Minibinder design against a Knr4/Smi1-like domain-containing protein from Bacillota

The starting design is a 70-residue minibinder whose three helices all touch the target, with the middle helix supplying most of the interface. All structures and effects on binding described here are predictions and may be mistaken.

Target sequence: MLYKSVLEQLIAFFQKNPVAQGKPTTDDEVLNVEKSLNVKLDEDFKEFTMRFGGCVVRDAQIYGIHNSEFLGEDTIIDLNKEFSDYLKDGKSNLIIGTDGWGNPIYISPSKTVMIYNQDTDELLTLAANFSDYLEKILKKQI

Starting design: SSEEERRRFVEMLRELQELQRKLRKSRGRRVNRREYRQLRKMKRYLIHSLFVYFDAKELREILKEFKKGR

Predicted complex (target, then binder):
Amino acid sequence: MLYKSVLEQLIAFFQKNPVAQGKPTTDDEVLNVEKSLNVKLDEDFKEFTMRFGGCVVRDAQIYGIHNSEFLGEDTIIDLNKEFSDYLKDGKSNLIIGTDGWGNPIYISPSKTVMIYNQDTDELLTLAANFSDYLEKILKKQI
Amino acid sequence: SSEEERRRFVEMLRELQELQRKLRKSRGRRVNRREYRQLRKMKRYLIHSLFVYFDAKELREILKEFKKGR
Repeated sequence: MLYKSVLEQLIAFFQKNPVAQGKPTTDDEVLNVEKSLNVKLDEDFKEFTMRFGGCVVRDAQIYGIHNSEFLGEDTIIDLNKEFSDYLKDGKSNLIIGTDGWGNPIYISPSKTVMIYNQDTDELLTLAANFSDYLEKILKKQI
Repeated sequence: SSEEERRRFVEMLRELQELQRKLRKSRGRRVNRREYRQLRKMKRYLIHSLFVYFDAKELREILKEFKKGR
């Protein structure tokens, strides 16, 4: 479950910026994402995408099935298929967005939010979990 | 002017959409990593600029204008 304080901040942000959020995602659509990508969705991310869809949160992109118009036509399925060969750890990572250099940002099986730097071939931790990642974005810490 | 800047960003959104559609038409074949990276960089730059430089009302007007050309 998303941290309660983070959920409250997201609701306030999207009330102020309605075009930044997408549309809710159903349980059946979540199951389809999991089957298509052969992953289990992180519970915090699942709640986020079920409530808000794919969103712009401040200037961060968080992809889903039903995305804000500003994210374009790619779904999270499209995004993960395109990045399928970038991470060589053999794990079920879920790519949720990119940074300003086109590097994938993902949730690992251990719940950490990571970034893969294509230029240095390094994995860096951005946050302890998805709720923490959102909190850092909302507080302008990343 | 602010209106001229909004029109410029609407044009950039249309260009990004067209590039993305062209890359999708080559599905079933691997998209070049360099081209895909450039798409991601353009999209992030455009989104960053939009949400940093425009308020919520202006963003709604940009989206409204963008949809008129669809």

Binder Leu13, Ile47, Leu50, Phe51, Leu59 and Leu63 cover a largely nonpolar patch formed by target Val19, Ala20, Val56, Phe70 and Leu71. Binder arginines pair with acidic target residues, including Glu69, Glu73, Asp74, Asp85 and Asp119. Each trial swaps residues in the template, the best design so far, and is compared with it.

Trial 1. Arg30 to Asn, Ile47 to Tyr and Leu50 to Met together are expected to reduce affinity sharply. The variant cannot be placed reliably on the target. In the template, Arg30 pairs with target Asp85, Ile47 rests on target Val56, Gln61 and Leu71, and Leu50 lies against target Phe70. A tyrosine ring may crowd the Ile47 site, but no swap can be singled out.

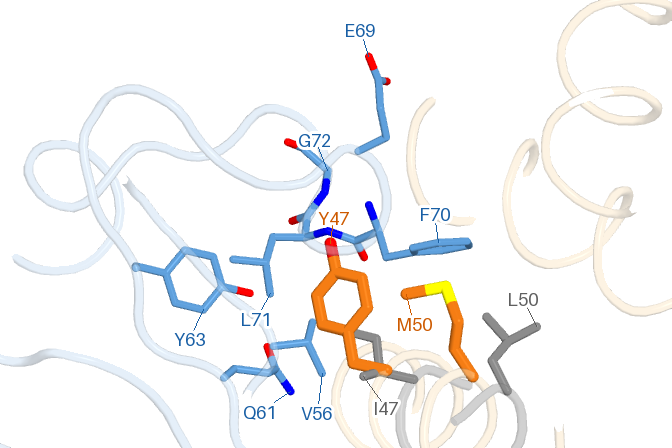
Ile47 to Tyr and Leu50 to Met near target Val56, Phe70 and Leu71, overlaid on the template's pose, with old side chains gray, new ones orange and target residues blue. The close-ups each come from a single predicted structure, whose polar contacts are dashed; the text counts only contacts that most of the models share.

Trial 2. With Arg24 to Asn, His48 to Arg and Phe51 to Met, the design is expected to be a much weaker binder. Arg48 turns a hydrogen bond with target Asp59 into a salt bridge. However, short, neutral Asn24 gives up salt bridges to target Glu73, Asp74 and Asp78, and Met51 keeps target Val56 and Phe70 but loses Ala20. These losses plausibly outweigh the gain.

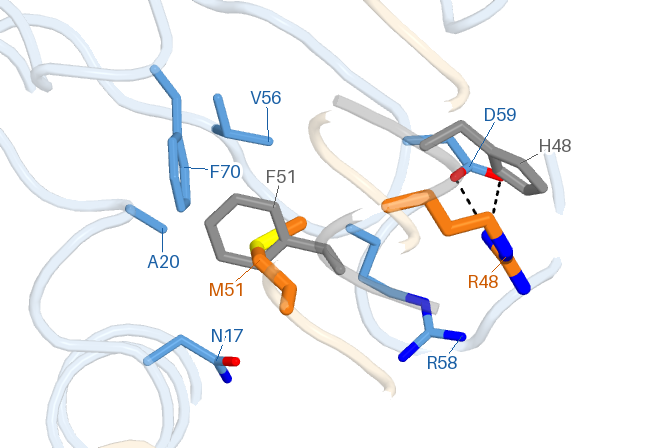
Phe51 to Met and His48 to Arg, with target Ala20, Val56, Asp59 and Phe70.

Trial 3. Ile47 to Lys, Ala56 to His and Leu59 to Met are expected to lower affinity greatly. No dependable binding position emerges. Putting a charge where Ile47 meets target Val56 and Leu71 is a likely cost, though the other swaps, beside target Lys16 and Val19, may contribute.

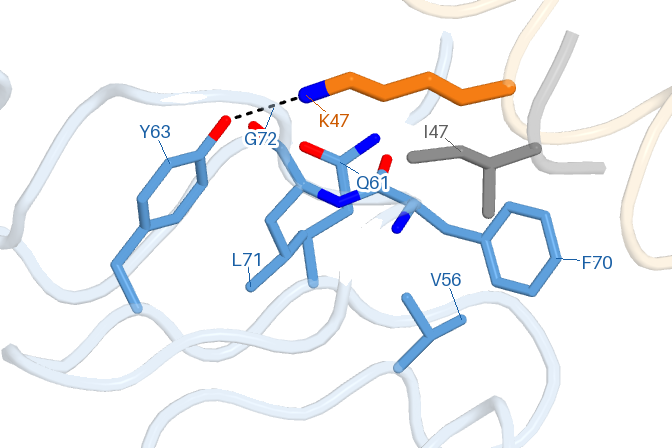
Ile47 to Lys among target Val56, Gln61, Phe70 and Leu71.

Trial 4. Lys41 to Met is expected to enhance affinity. Both side chains lie against target Trp101, but methionine offers the indole ring a flexible nonpolar partner with no charge to strip of water, which may explain the gain. Elsewhere, binder Lys43 gains a salt bridge to target Asp74, while binder Arg24 loses those to Asp74 and Asp78. This variant becomes the template.

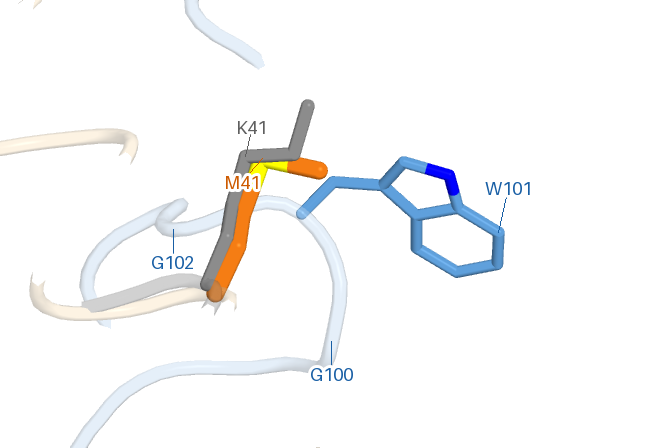
Lys41 to Met beside target Trp101.

Trial 5. Ser1 to Ile, Ala56 to Pro and Leu63 to Ile give what is expected to be a far weaker binder. Residue 1 stays off the target, Pro56 meets target Lys16, and Ile63 adds target Val19 to Glu69 and Phe70. Yet binder Ile47 loses target Leu71, and binder Leu59 loses target Phe70. Proline and isoleucine both favor helices less than the residues they replace, so the third helix may be disturbed.

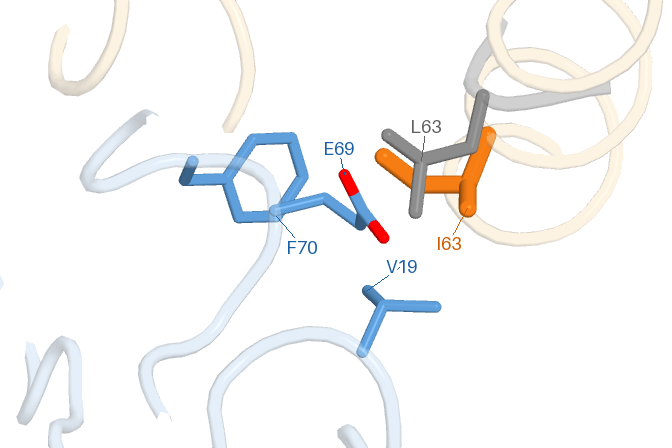
Leu63 to Ile, with target Val19, Glu69 and Phe70.

Trial 6. Gln17 to His, Gln20 to Glu and Arg33 to Lys are expected to leave affinity about the same. His17 settles against target Gly72. Glu20 trades a hydrogen bond with target Asp74 for bonds to the backbone of Glu73 and Asp74, at the price of nearby like charge. Lys33 keeps target Asp85 and Tyr86 but drops a backbone hydrogen bond. The template stays.

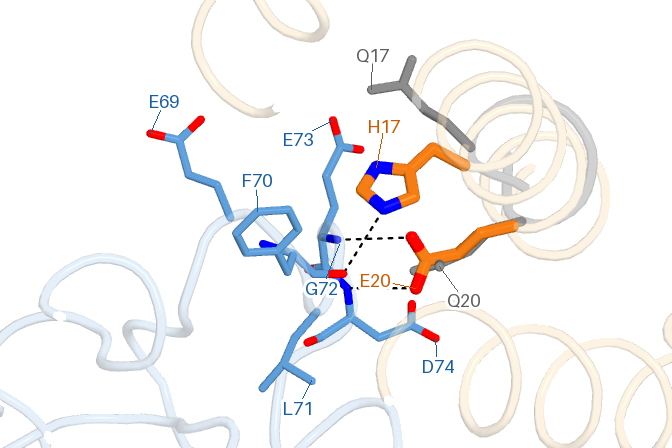
Gln20 to Glu and Gln17 to His beside target Gly72, Glu73 and Asp74.

Trial 7. Gln17 to His alone is expected to reduce affinity substantially. Glutamine only grazes target Glu73 and histidine holds no lasting contact, so the local change explains little. Farther away, contacts rearrange: binder Tyr36 leaves target Glu82 and Phe83, and binder Arg33 leaves target Tyr86. The accompanying swaps in trial 6 apparently offset this cost.

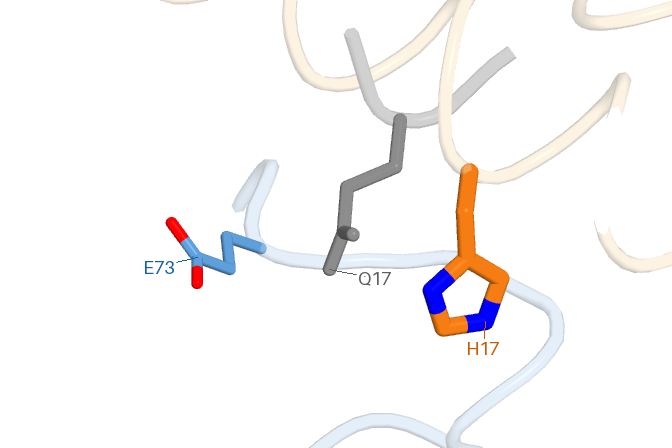
Gln17 to His near target Glu73.

Trial 8. Arg40 to Glu is expected to make a much weaker binder. Arginine hydrogen-bonds to target Tyr63 and forms a salt bridge with Asp74. Glutamate loses both, instead bonding to target Thr98 and touching Gly100 and Gly102. A negative charge probably sits poorly in this acidic neighborhood.

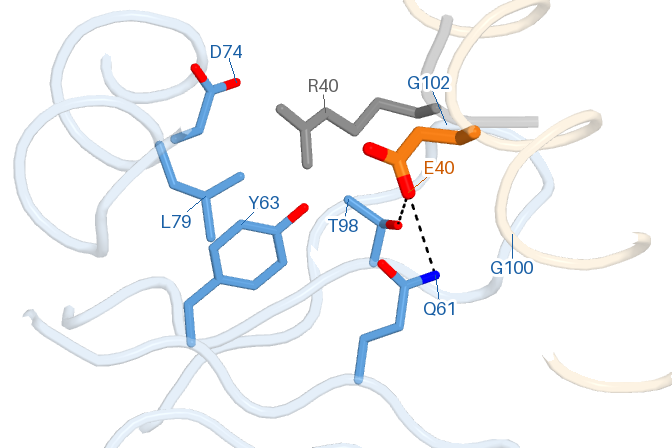
Arg40 to Glu, with target Tyr63, Asp74 and Thr98.

Trial 9. For Arg37 to Glu, a large drop in affinity is expected. Arginine bonds to the backbone of target Trp101, lies along Gln118 and pairs with Asp119. With glutamate the complex has no trustworthy arrangement, consistent with attraction to Asp119 turning into repulsion.

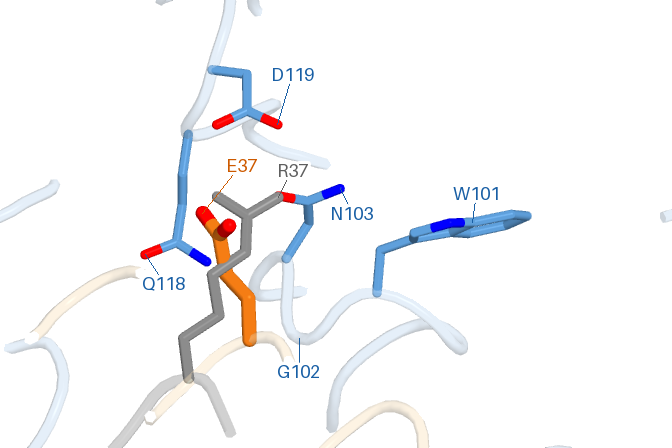
Arg37 to Glu near target Trp101, Gln118 and Asp119.

Trial 10. Arg27 to Tyr, Met41 to Phe and Arg70 to Gln are expected to cut affinity heavily. Phe41 still meets target Trp101, but Gln70 loses the salt bridge to target Glu69, and Tyr27 lacks even arginine's faint touch on target Asp78. Removing positive charge facing an acidic surface may matter, as may phenylalanine's rigid bulk, but the effects cannot be separated.

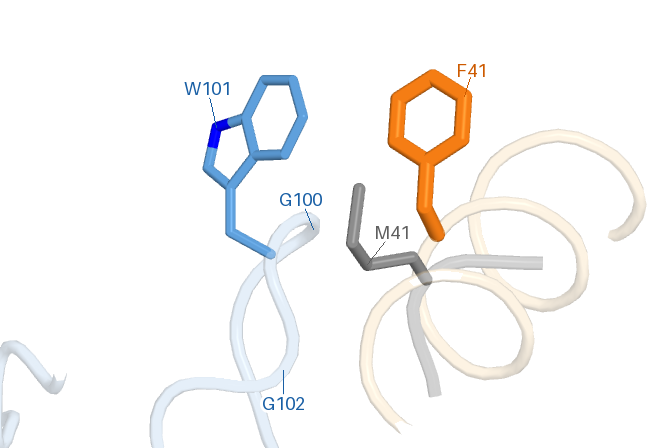
Met41 to Phe beside target Trp101.

Trial 11. Arg30 to Gln is expected to have little effect on affinity, and it is not kept. By now this loop arginine only brushes target Asp85, so little is lost when glutamine makes no stable contact.

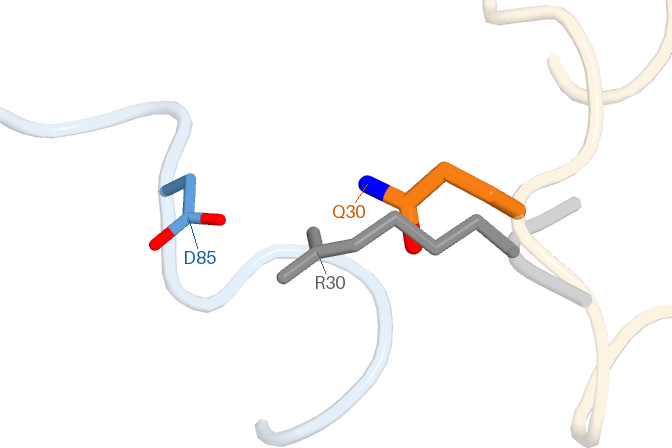
Arg30 to Gln near target Asp85.

Trial 12. Ile47 to Met is expected to yield a far weaker binder. Methionine keeps target Val56, Gln61 and Phe70 but loses Leu71, and the salt bridges from binder Arg33 and Lys43 also go. Since the tyrosine and lysine variants fare badly too, this site seems to need isoleucine's compact, branched shape as well as its nonpolar character.

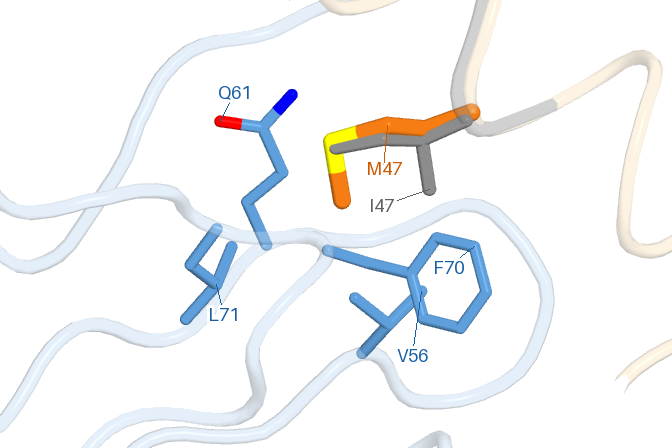
Ile47 to Met among target Val56, Gln61, Phe70 and Leu71.

Trial 13. Phe51 to Ala, Ala56 to Val and Arg60 to Trp are expected to reduce affinity severely. How the variant would dock is uncertain. Phe51 spans target Val19, Ala20, Val56 and Phe70, whereas Ala56 and Arg60 hardly reach the target. Losing the ring is the likeliest cause, though it is not tested alone.

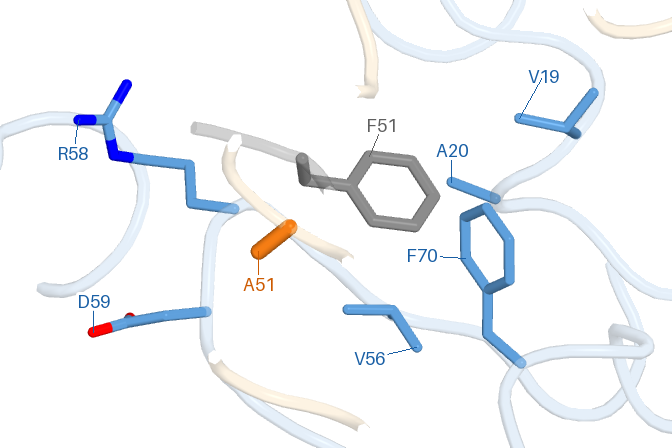
Phe51 to Ala, with target Val19, Ala20, Val56 and Phe70.

Trial 14. Gln20 to Glu, Arg44 to His and Lys67 to Arg together are expected to enhance affinity. Glu20 again bonds to the backbone of target Glu73 and Asp74, despite their like charge. His44 exchanges a bond to the backbone of target Asp59 for one to Gln61 and stays against Asp99 and Gly100. Arg67 preserves the salt bridge with target Glu69. The new hydrogen bonds may help, but the credit belongs to the set, which passes into the template.

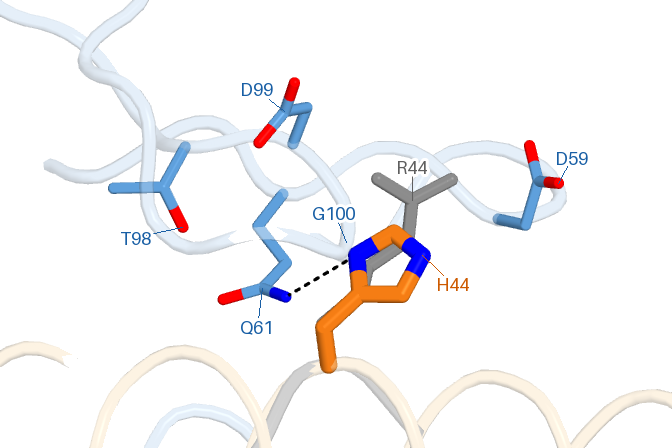
Arg44 to His, with target Asp59, Gln61, Asp99 and Gly100.

Trial 15. With Leu59 to Ile, a much weaker binder is expected. Leucine touches both target Val19 and Phe70, while isoleucine keeps only Phe70. Binder Gln17 and Glu20 also lose hydrogen bonds to target Glu73. Leucine's particular shape appears to matter for covering this patch.

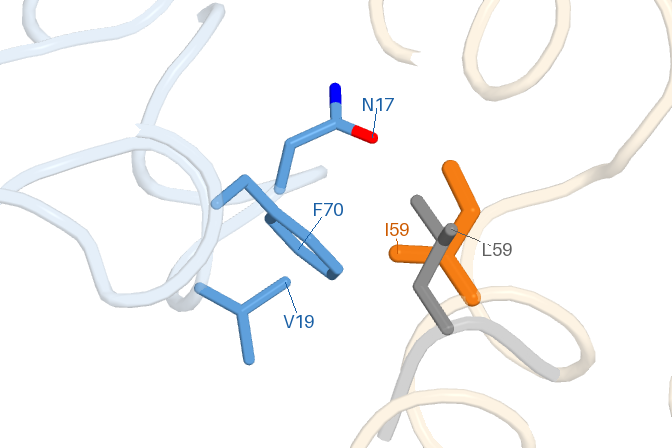
Leu59 to Ile near target Val19 and Phe70.

Trial 16. Arg33 to Lys is expected to leave affinity essentially unchanged, so arginine stays. Either residue pairs with target Asp85 and rests on Tyr86, suggesting that a long, positive side chain suffices.

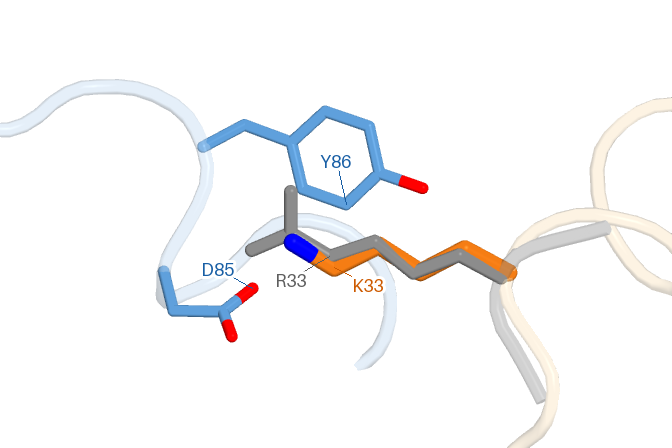
Arg33 to Lys beside target Asp85 and Tyr86.

Trial 17. Arg29 to Pro is expected to be roughly neutral for affinity and is not adopted. Neither residue holds a contact with the target, and the loop apparently tolerates proline.

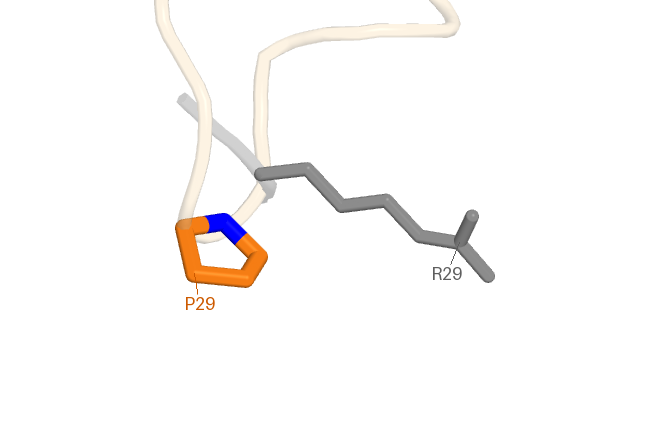
Arg29 to Pro, with no target residue close enough to draw.

The best design is the one from trial 14, carrying Gln20 to Glu, Lys41 to Met, Arg44 to His and Lys67 to Arg. Its interface is modelled with confidence, and it is expected to be a much stronger binder than the start.

Final design: SSEEERRRFVEMLRELQELERKLRKSRGRRVNRREYRQLRMMKHYLIHSLFVYFDAKELREILKEFRKGR

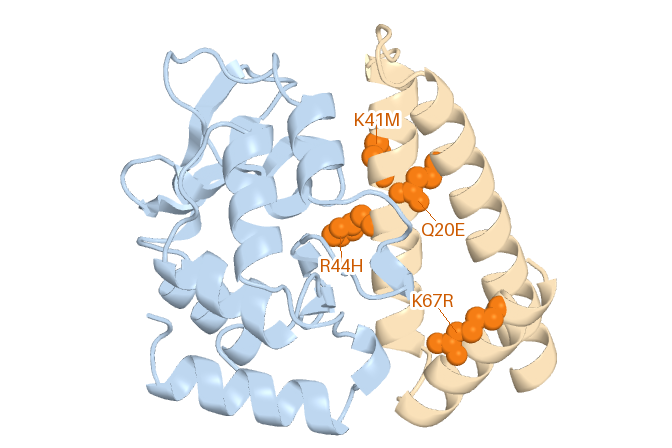
The final complex, with the target pale blue, the binder pale orange and side chains that differ from the start as orange spheres.

The predictions favor a closely fitted nonpolar center over target Val19, Val56, Phe70 and Leu71. That means isoleucine at binder position 47, leucine at 59 and, on evidence from combined swaps, phenylalanine at 51. They also favor methionine over lysine at 41, against target Trp101.

Around this center, they favor arginine at binder positions 37 and 40, and a positive side chain at 33 facing target Asp85. Binder Arg24 is probably worth keeping, and Glu20, His44 and Arg67 are supported as a group. Binder loop positions 29 and 30 look tolerant. The swaps to avoid are charge reversals at 37 or 40, histidine alone at 17, and even conservative changes of shape at 47 or 59.